User: A tryptophan on one of the target's strands meets two of the binder's helices at once. The target is an RHS repeat domain-containing protein from Pectobacterium aquaticum, possibly just one domain, and the partner is an 82-residue minibinder.

Target: LQRTPDGGETRFEWVDNQLVAETDPLGGRTAYQRNDWGQVTEVTLPDGATHHYAYDDNGQLLAYIDPLGSEWHYQRNAAGQVVEVNDPEGREWLYRYGDTGQLSTVIGPD

Starting binder: REITLNPDDFNLDGVSSEAEAPPAFQKLLDELYEAYEDGDGSNEEIIEALRSLLVLAVNFDPDDNAHLIIRIHALIEEIERQ

Here is the predicted structure of the unmutated complex.
């Protein structure tokens, strides 16, 4: 439970030590669904909009899907770092990393 | 077009633990949202920063950053609708 300076509280619901919902100080509830490995696969926001997450065989995020069905896909190098993002229109964003693993370069589709 | 991240713009140097990463990502998102609302910087620059933040959050731990990822995508979509 985290309190803000204005005295509002966010409430958390847990099942089997996994967060399943949180309710903001205004009564808005966000709910989480998970796969068998405990990873979040769906988030339902207070307005009822659902956001979806798909994971690859290594348990890393493969795709994010918004409430309208628009998909963002992530490609990774052998170290597990994201090197390409494909947006819903099929455009590619490329990412390069430095010697210490820091993100160093972003190359857009143009 | 090639964009090289400026560490001063993101201040992500030294973020190396799961305990440090989600608060740092949240702080950066809040700063980018404020910049957008205040009209500081171009929308293109803010979107590019948001896309970089998204990748860092996804790399670090997408399960712990699930709500943050939603917020980043939502802000990108809002700015692109302008």
């Amino acid at each position: 439970l985290q309190r803000t300076p204005d005295g509002g509280e966010t409430r958390f619901e847990w099942v089997d030590n996994q967060l399943v919902a949180e309710t903001d100080p205004l009564g808005g509830r966000t709910a989480y669904q998970r796969n068998d490995w405990g990873q979040v696969t769906e988030v339902t926001l207070p307005d009822g909009a659902t956001h979806h997450y798909a994971y690859d065989d290594n348990g890393q995020l493969l795709a994010y899907i918004d409430p309208l069905g628009s998909e963002w896909h992530y490609q990774r190098n052998a170290a597990g770092q994201v090197v390409e993002v494909n947006d819903p229109e099929g455009r590619e964003w490329l990412y390069r990393y430095g010697d210490t693993g820091q993100l160093s370069t972003v190359i857009g589709p143009d | 077009r090639e964009i090289t991240l400026n560490p001063d713009d993101f201040n992500l140097d030294g973020v190396s633990s799961e305990a440090e990463a989600p608060p740092a990502f949240q702080k950066l998102l809040d700063e980018l949202y404020e910049a957008y609302e205040d009209g500081d910087g171009s929308n293109e620059e803010i979107i590019e920063a948001l896309r970089s933040l998204l990748v860092l959050a996804v790399n670090f731990d997408p399960d712990d950053n699930a709500h943050l990822i939603i917020r980043i995508h939502a802000l990108i979509e809002e700015i692109e609708r302008q």

How do they fit together?

Model: All structures and binding changes here are computational predictions rather than observations. That tryptophan, target W72, touches the binder's second and third helices, which lie across the target's strands. The binder's first strand pairs with the target's backbone around V106. Mutations always refer to the binder.

User: The first trial is I3V/V58M/E77N. I3 pairs with target V106, V58 rests against L61 and Y74, and E77 sits near the similarly charged D66. What happens?

Model: The variant is predicted to bind worse. M58 adds target V82 and R76, and N77 hydrogen-bonds to H51 and Y64. But the binder shifts, and its V3 and L5 lose their backbone pairing, which may outweigh the gains.

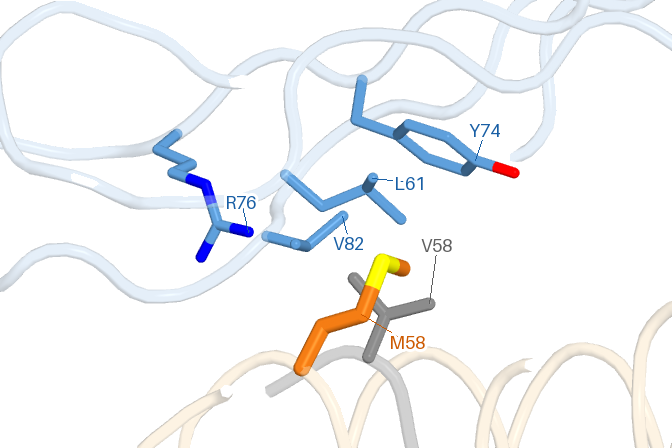
V58M beside target L61, Y74, R76 and V82, with the old side chain gray, the new orange and the target blue. Only one of the repeated predictions is pictured each time, with dashes for its possible hydrogen bonds; the text follows the consensus of the predictions, so the two can differ.

User: What about E2S/R51D? E2 touches target T105, while R51 covers W72 and W93, near R91.

Model: Predicted affinity decreases, and no reliable pose emerges. Aspartate may be too short and polar to cover the tryptophans.

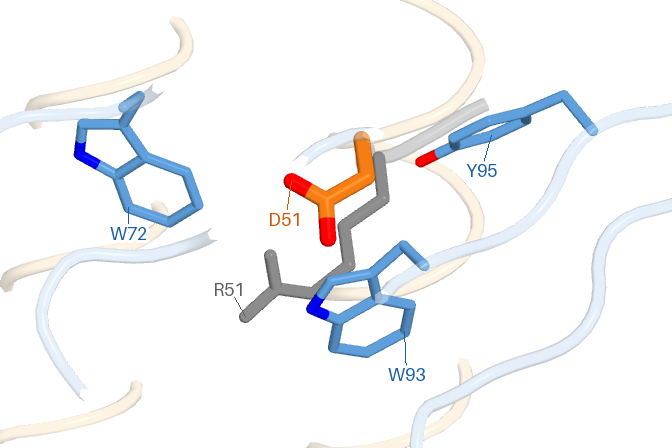
R51D with target W72, W93 and Y95.

User: And E2D/L54F/L56A? Besides E2's contact with target T105, L54 grazes Y74 and L56 leans on L103.

Model: This is expected to hurt badly. Without a trustworthy pose, lost cover over target L103 is only a guess at the cause. The starting design stays.

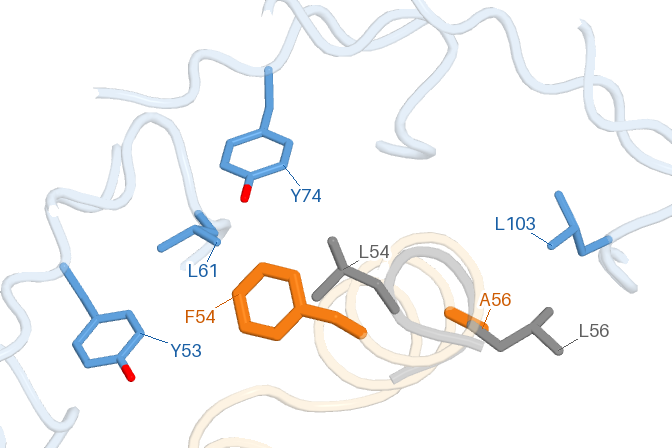
L54F and L56A with target Y53, L61, Y74 and L103.

User: Next is D63S/H73F. D63, in a loop, salt-bridges target R34, touches Q39 and bonds to V40's backbone. H73 lies against Y64 and W72 and hydrogen-bonds to Y74.

Model: The modelled interaction gets much stronger, making this the best design so far. S63 keeps the bond to target V40, packs against it and hydrogen-bonds to Y55. F73 still meets Y64 and W72. Serine may fit the loop better, and a nonpolar ring may suit those aromatics, but their contributions cannot be separated.

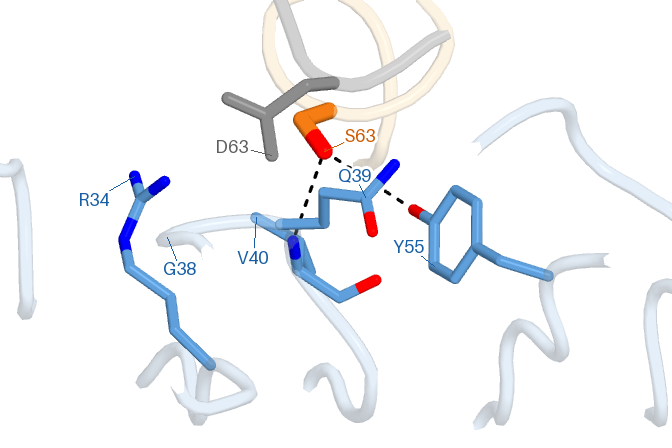
D63S among target R34, G38, Q39, V40 and Y55.

User: S63H/A66V/F73L changes both new residues, along with A66, which nestles against target V40 and Y53 and bonds to Y53 through its backbone.

Model: It is predicted to bind far worse, with no dependable pose. Larger residues at binder positions 63 and 66 could crowd the interface, and leucine lacks F73's flat face.

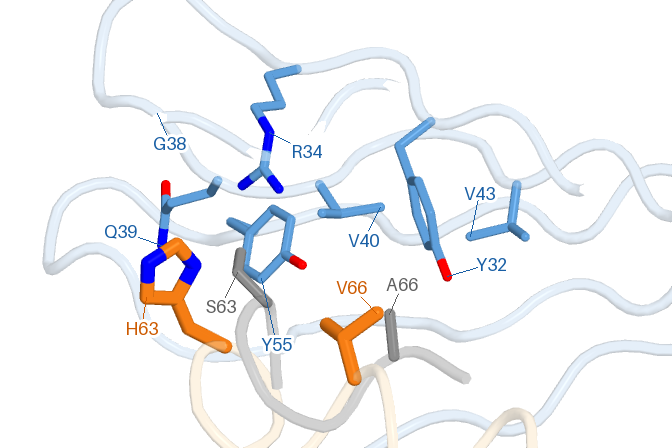
S63H and A66V with target Y32, R34, G38, Q39, V40, V43 and Y55.

User: How does A66E/F73Y fare, at those same contacts with target V40, Y53, Y64 and W72?

Model: Predicted affinity falls sharply, and the placement is uncertain. Either glutamate's charge or tyrosine's hydroxyl might be costly to bury.

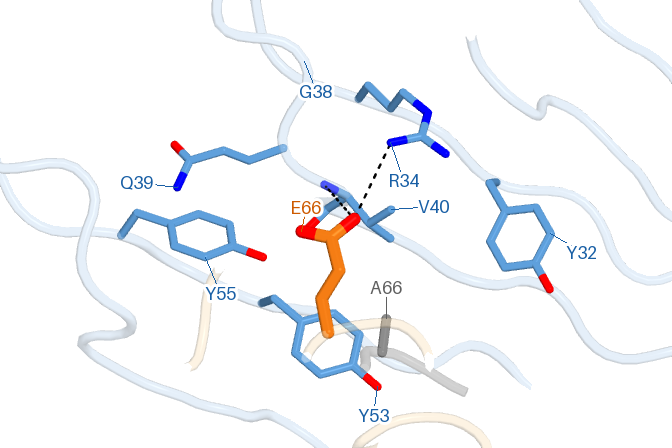
A66E with target Y32, R34, G38, Q39, V40, Y53 and Y55.

User: Then E2N/N59L/F73M? E2 touches target T105 and I107, N59 hydrogen-bonds to Y97 and V82's backbone, and F73 covers Y64 and W72.

Model: The modelled interaction gets much weaker, again without a settled pose. Leucine cannot make N59's side-chain hydrogen bonds, and methionine removes the ring, so either could matter.

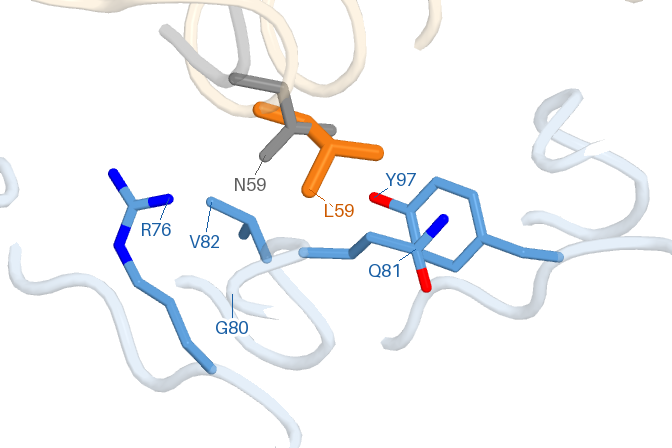
N59L, overlaid on the earlier design's pose, near target R76, G80, Q81, V82 and Y97.

User: Consider E48T/R51Y/H67R. E48 has no lasting contact, R51 rests on target W93, and H67 hydrogen-bonds to E22 while touching T30 and Y32.

Model: These mutations are expected to help, and all carry forward. Y51 packs against both target tryptophans, hydrogen-bonds to W72 and bonds through its backbone to Y95. Binder T48 and I47 also reach W93, while R67 salt-bridges E22. Fuller aromatic cover and the charge pair plausibly share the credit.

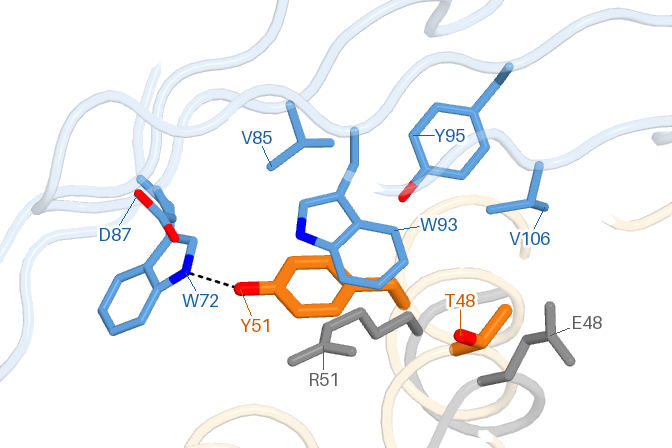
R51Y and E48T with target W72, V85, D87, W93, Y95 and V106.

User: What of I3V/V58A/P62A? I3 pairs with target V106, V58 touches L61 and Y74, and P62 also touches L61.

Model: Predicted affinity decreases. V3 and A62 keep their contacts, but A58 gives up target L61 while gaining a backbone bond to R76. Binder T48 leaves W93, and S63 loses its bond to Y55. Alanine may underfill position 58.

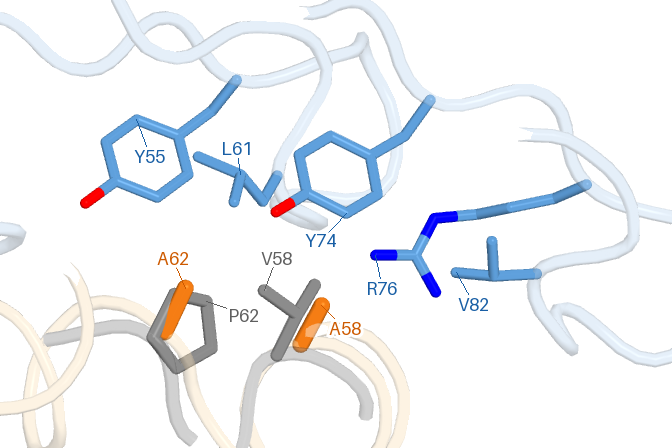
V58A and P62A with target Y55, L61, Y74, R76 and V82.

User: And L56I/E80V, where L56 touches target L103 and E80 salt-bridges R91?

Model: Predicted affinity is about unchanged, so neither is kept. I56 still meets target L103, and V80 makes no consistent contact. The salt bridge seems dispensable, perhaps because water competes for those charges.

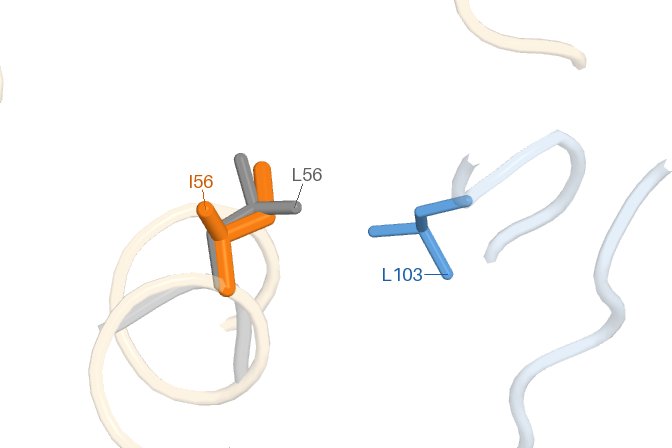
L56I beside target L103.

User: Now R1H/S63L/R67Y. R1 pairs with target G108's backbone, S63 bonds to V40 and Y55, and R67 salt-bridges E22.

Model: This variant is predicted to bind worse. H1 pairs with target D110 instead, L63 touches only Q39, and Y67 rests on L45. Trading several polar bonds for packing may be the cost.

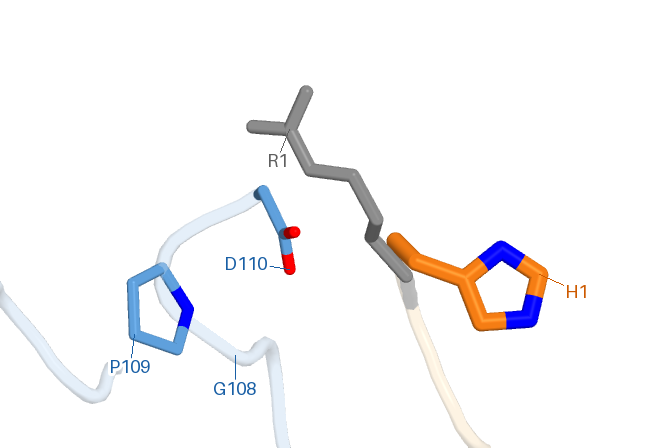
R1H with target G108, P109 and D110.

User: What does E2K/I3A/I70E do? E2 lies on target T105 and I107, I3 pairs with V106, and I70 packs against V43 and H51.

Model: It is expected to hurt considerably. K2 and A3 only brush the target's strand, and E70 keeps H51 but loses V43. Loosened strand pairing and a charge in a nonpolar spot are both likely contributors.

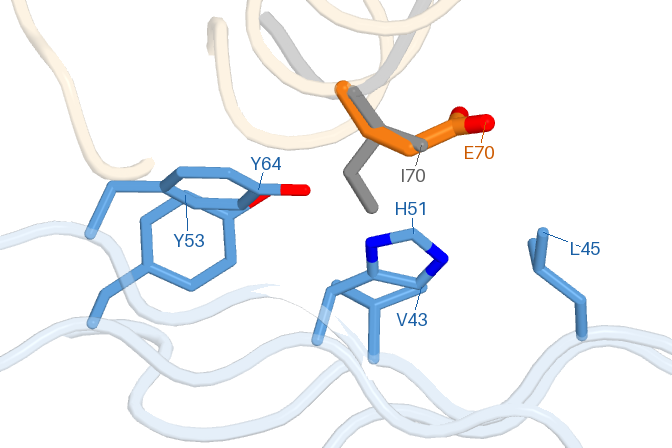
I70E among target V43, L45, H51, Y53 and Y64.

User: E2L/V58F/I70K revisits those E2 and I70 contacts, plus V58's with target L61 and Y74.

Model: Predicted affinity drops steeply, and no convincing pose is found. Binder position 70 may dislike either charge, though bulky F58 or the loss of E2 could also be responsible.

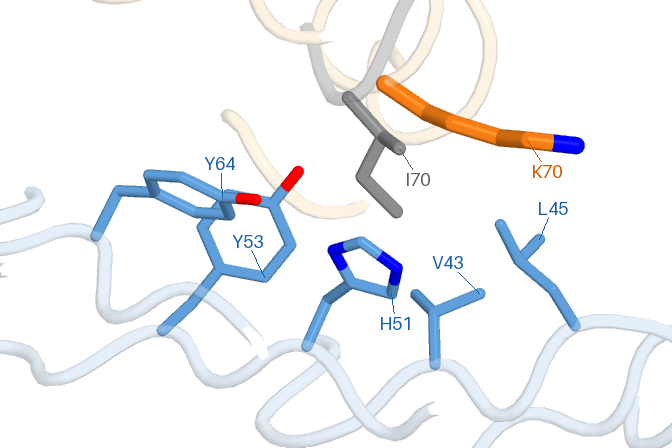
I70K, overlaid on the earlier design's pose, among target V43, L45, H51, Y53 and Y64.

User: What about Y51R/V58I? Y51 engages target W72, W93 and Y95, and V58 sits against L61 and Y74.

Model: The modelled interaction holds roughly steady, and neither mutation is kept. I58 preserves both contacts. R51 retains only target W93, which binder I47 and T48 now leave. The contacts don't explain why this costs so little, and it cautions against crediting Y51 alone for the earlier gain.

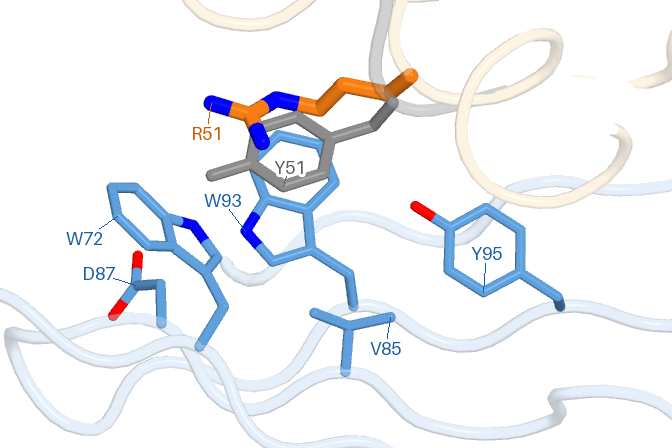
Y51R with target W72, V85, D87, W93 and Y95.

User: Next, L54F/N59Y/E80K. L54 skims target Y74, N59 bonds to V82 and Y97, and E80 pairs with R91.

Model: It is predicted to bind much worse. F54 reaches target L61 and Y74, but binder V58 loses Y74. Y59 has no stable contact, and K80 pairs with target E89 while facing R91's like charge. Losing N59's hydrogen bonds is a plausible cause, consistent with the leucine trial.

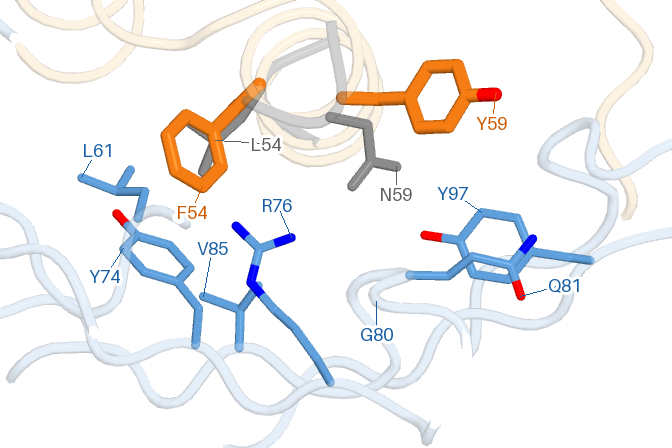
N59Y and L54F with target L61, Y74, R76, G80, Q81, V85 and Y97.

User: And I3V/P62A/E77K? I3 pairs with target V106, P62 touches L61, and E77 lies on W72 near D66.

Model: Predicted affinity increases, giving a new best design so far. V3 and A62 keep their contacts, and K77 salt-bridges target D66 while still touching W72. Replacing repulsion with attraction is the likeliest reason, since the other two mutations also appeared alongside V58A, where predicted affinity fell. That comparison does not fully isolate lysine.

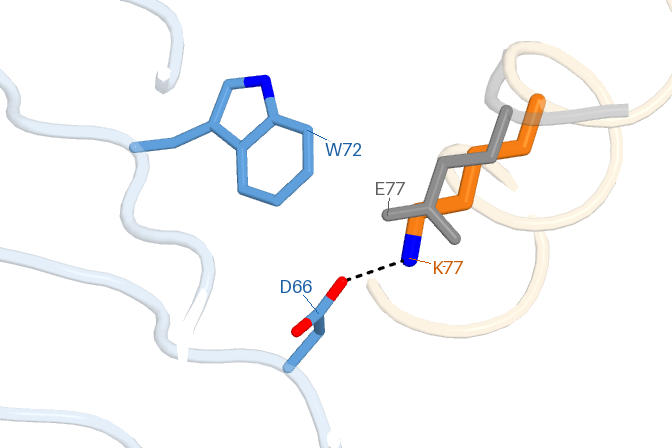
E77K with target D66 and W72.

User: How about R1N/V55A/R67F? R1 pairs with target G108 and D110, V55 touches V82 and Y95, and R67 engages E22 and T30.

Model: It is predicted to bind about as well, and is not adopted. N1 keeps target G108, A55 keeps both neighbours, and F67 moves to L45. New packing may offset the lost salt bridge, although Y67 reached L45 too, in a variant predicted to bind worse.

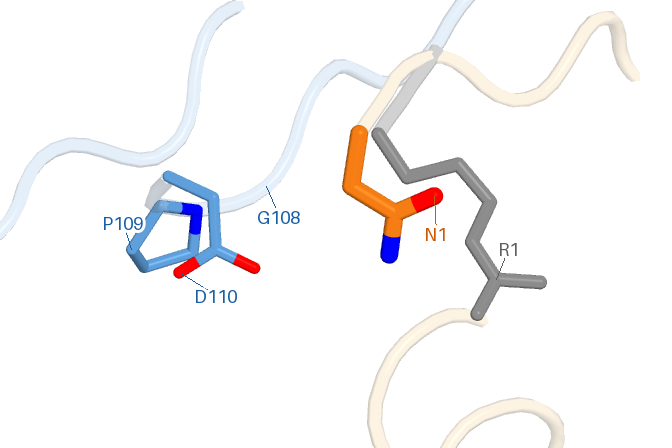
R1N with target G108, P109 and D110.

User: And L54A/R71D? L54 only grazes target Y74, and R71 has no regular partner.

Model: This is expected to make little difference, and neither stays. A54 still skims target Y74 and D71 finds no partner, suggesting both positions are peripheral.

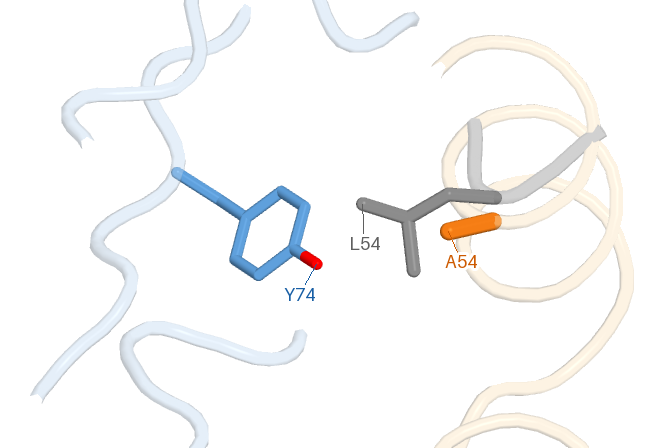
L54A beside target Y74.

User: Which design comes out best overall?

Model: The one carrying I3V/E48T/R51Y/P62A/D63S/H67R/H73F/E77K. It has a confidently modelled interface and is predicted to bind far better than the start.

Final binder: REVTLNPDDFNLDGVSSEAEAPPAFQKLLDELYEAYEDGDGSNEEIITALYSLLVLAVNFDASDNARLIIRIFALIKEIERQ

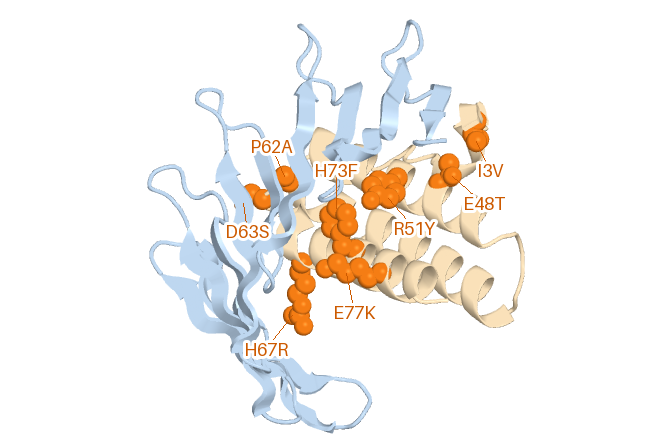
The final complex, with the target pale blue, the binder pale orange and side chains that differ from the start as orange spheres.

User: So what does this target want from a binder?

Model: The predictions favor nonpolar cover for its aromatic strands, though combined mutations make each preference tentative. On the binder's third helix, that means phenylalanine at 73 against target Y64 and W72, isoleucine at 70 against V43 and H51, and a small alanine at 66 against V40 and Y53. On the second, it means valine or isoleucine at 58 against L61 and Y74, and tyrosine or arginine at 51 over W93.

Around that core, they favor binder N59 bonding to target V82 and Y97, a small serine at 63 by V40, and lysine at 77 facing D66. Binder R67 complements target E22 but appears replaceable. The first strand should stay paired along target S104 to G108, preferably keeping binder E2, since every variant without it is predicted to bind worse.

They disfavor charge at binder positions 66 and 70, aspartate at 51, bulk at 63 and 66, and giving up N59's hydrogen bonds or F73's nonpolar ring.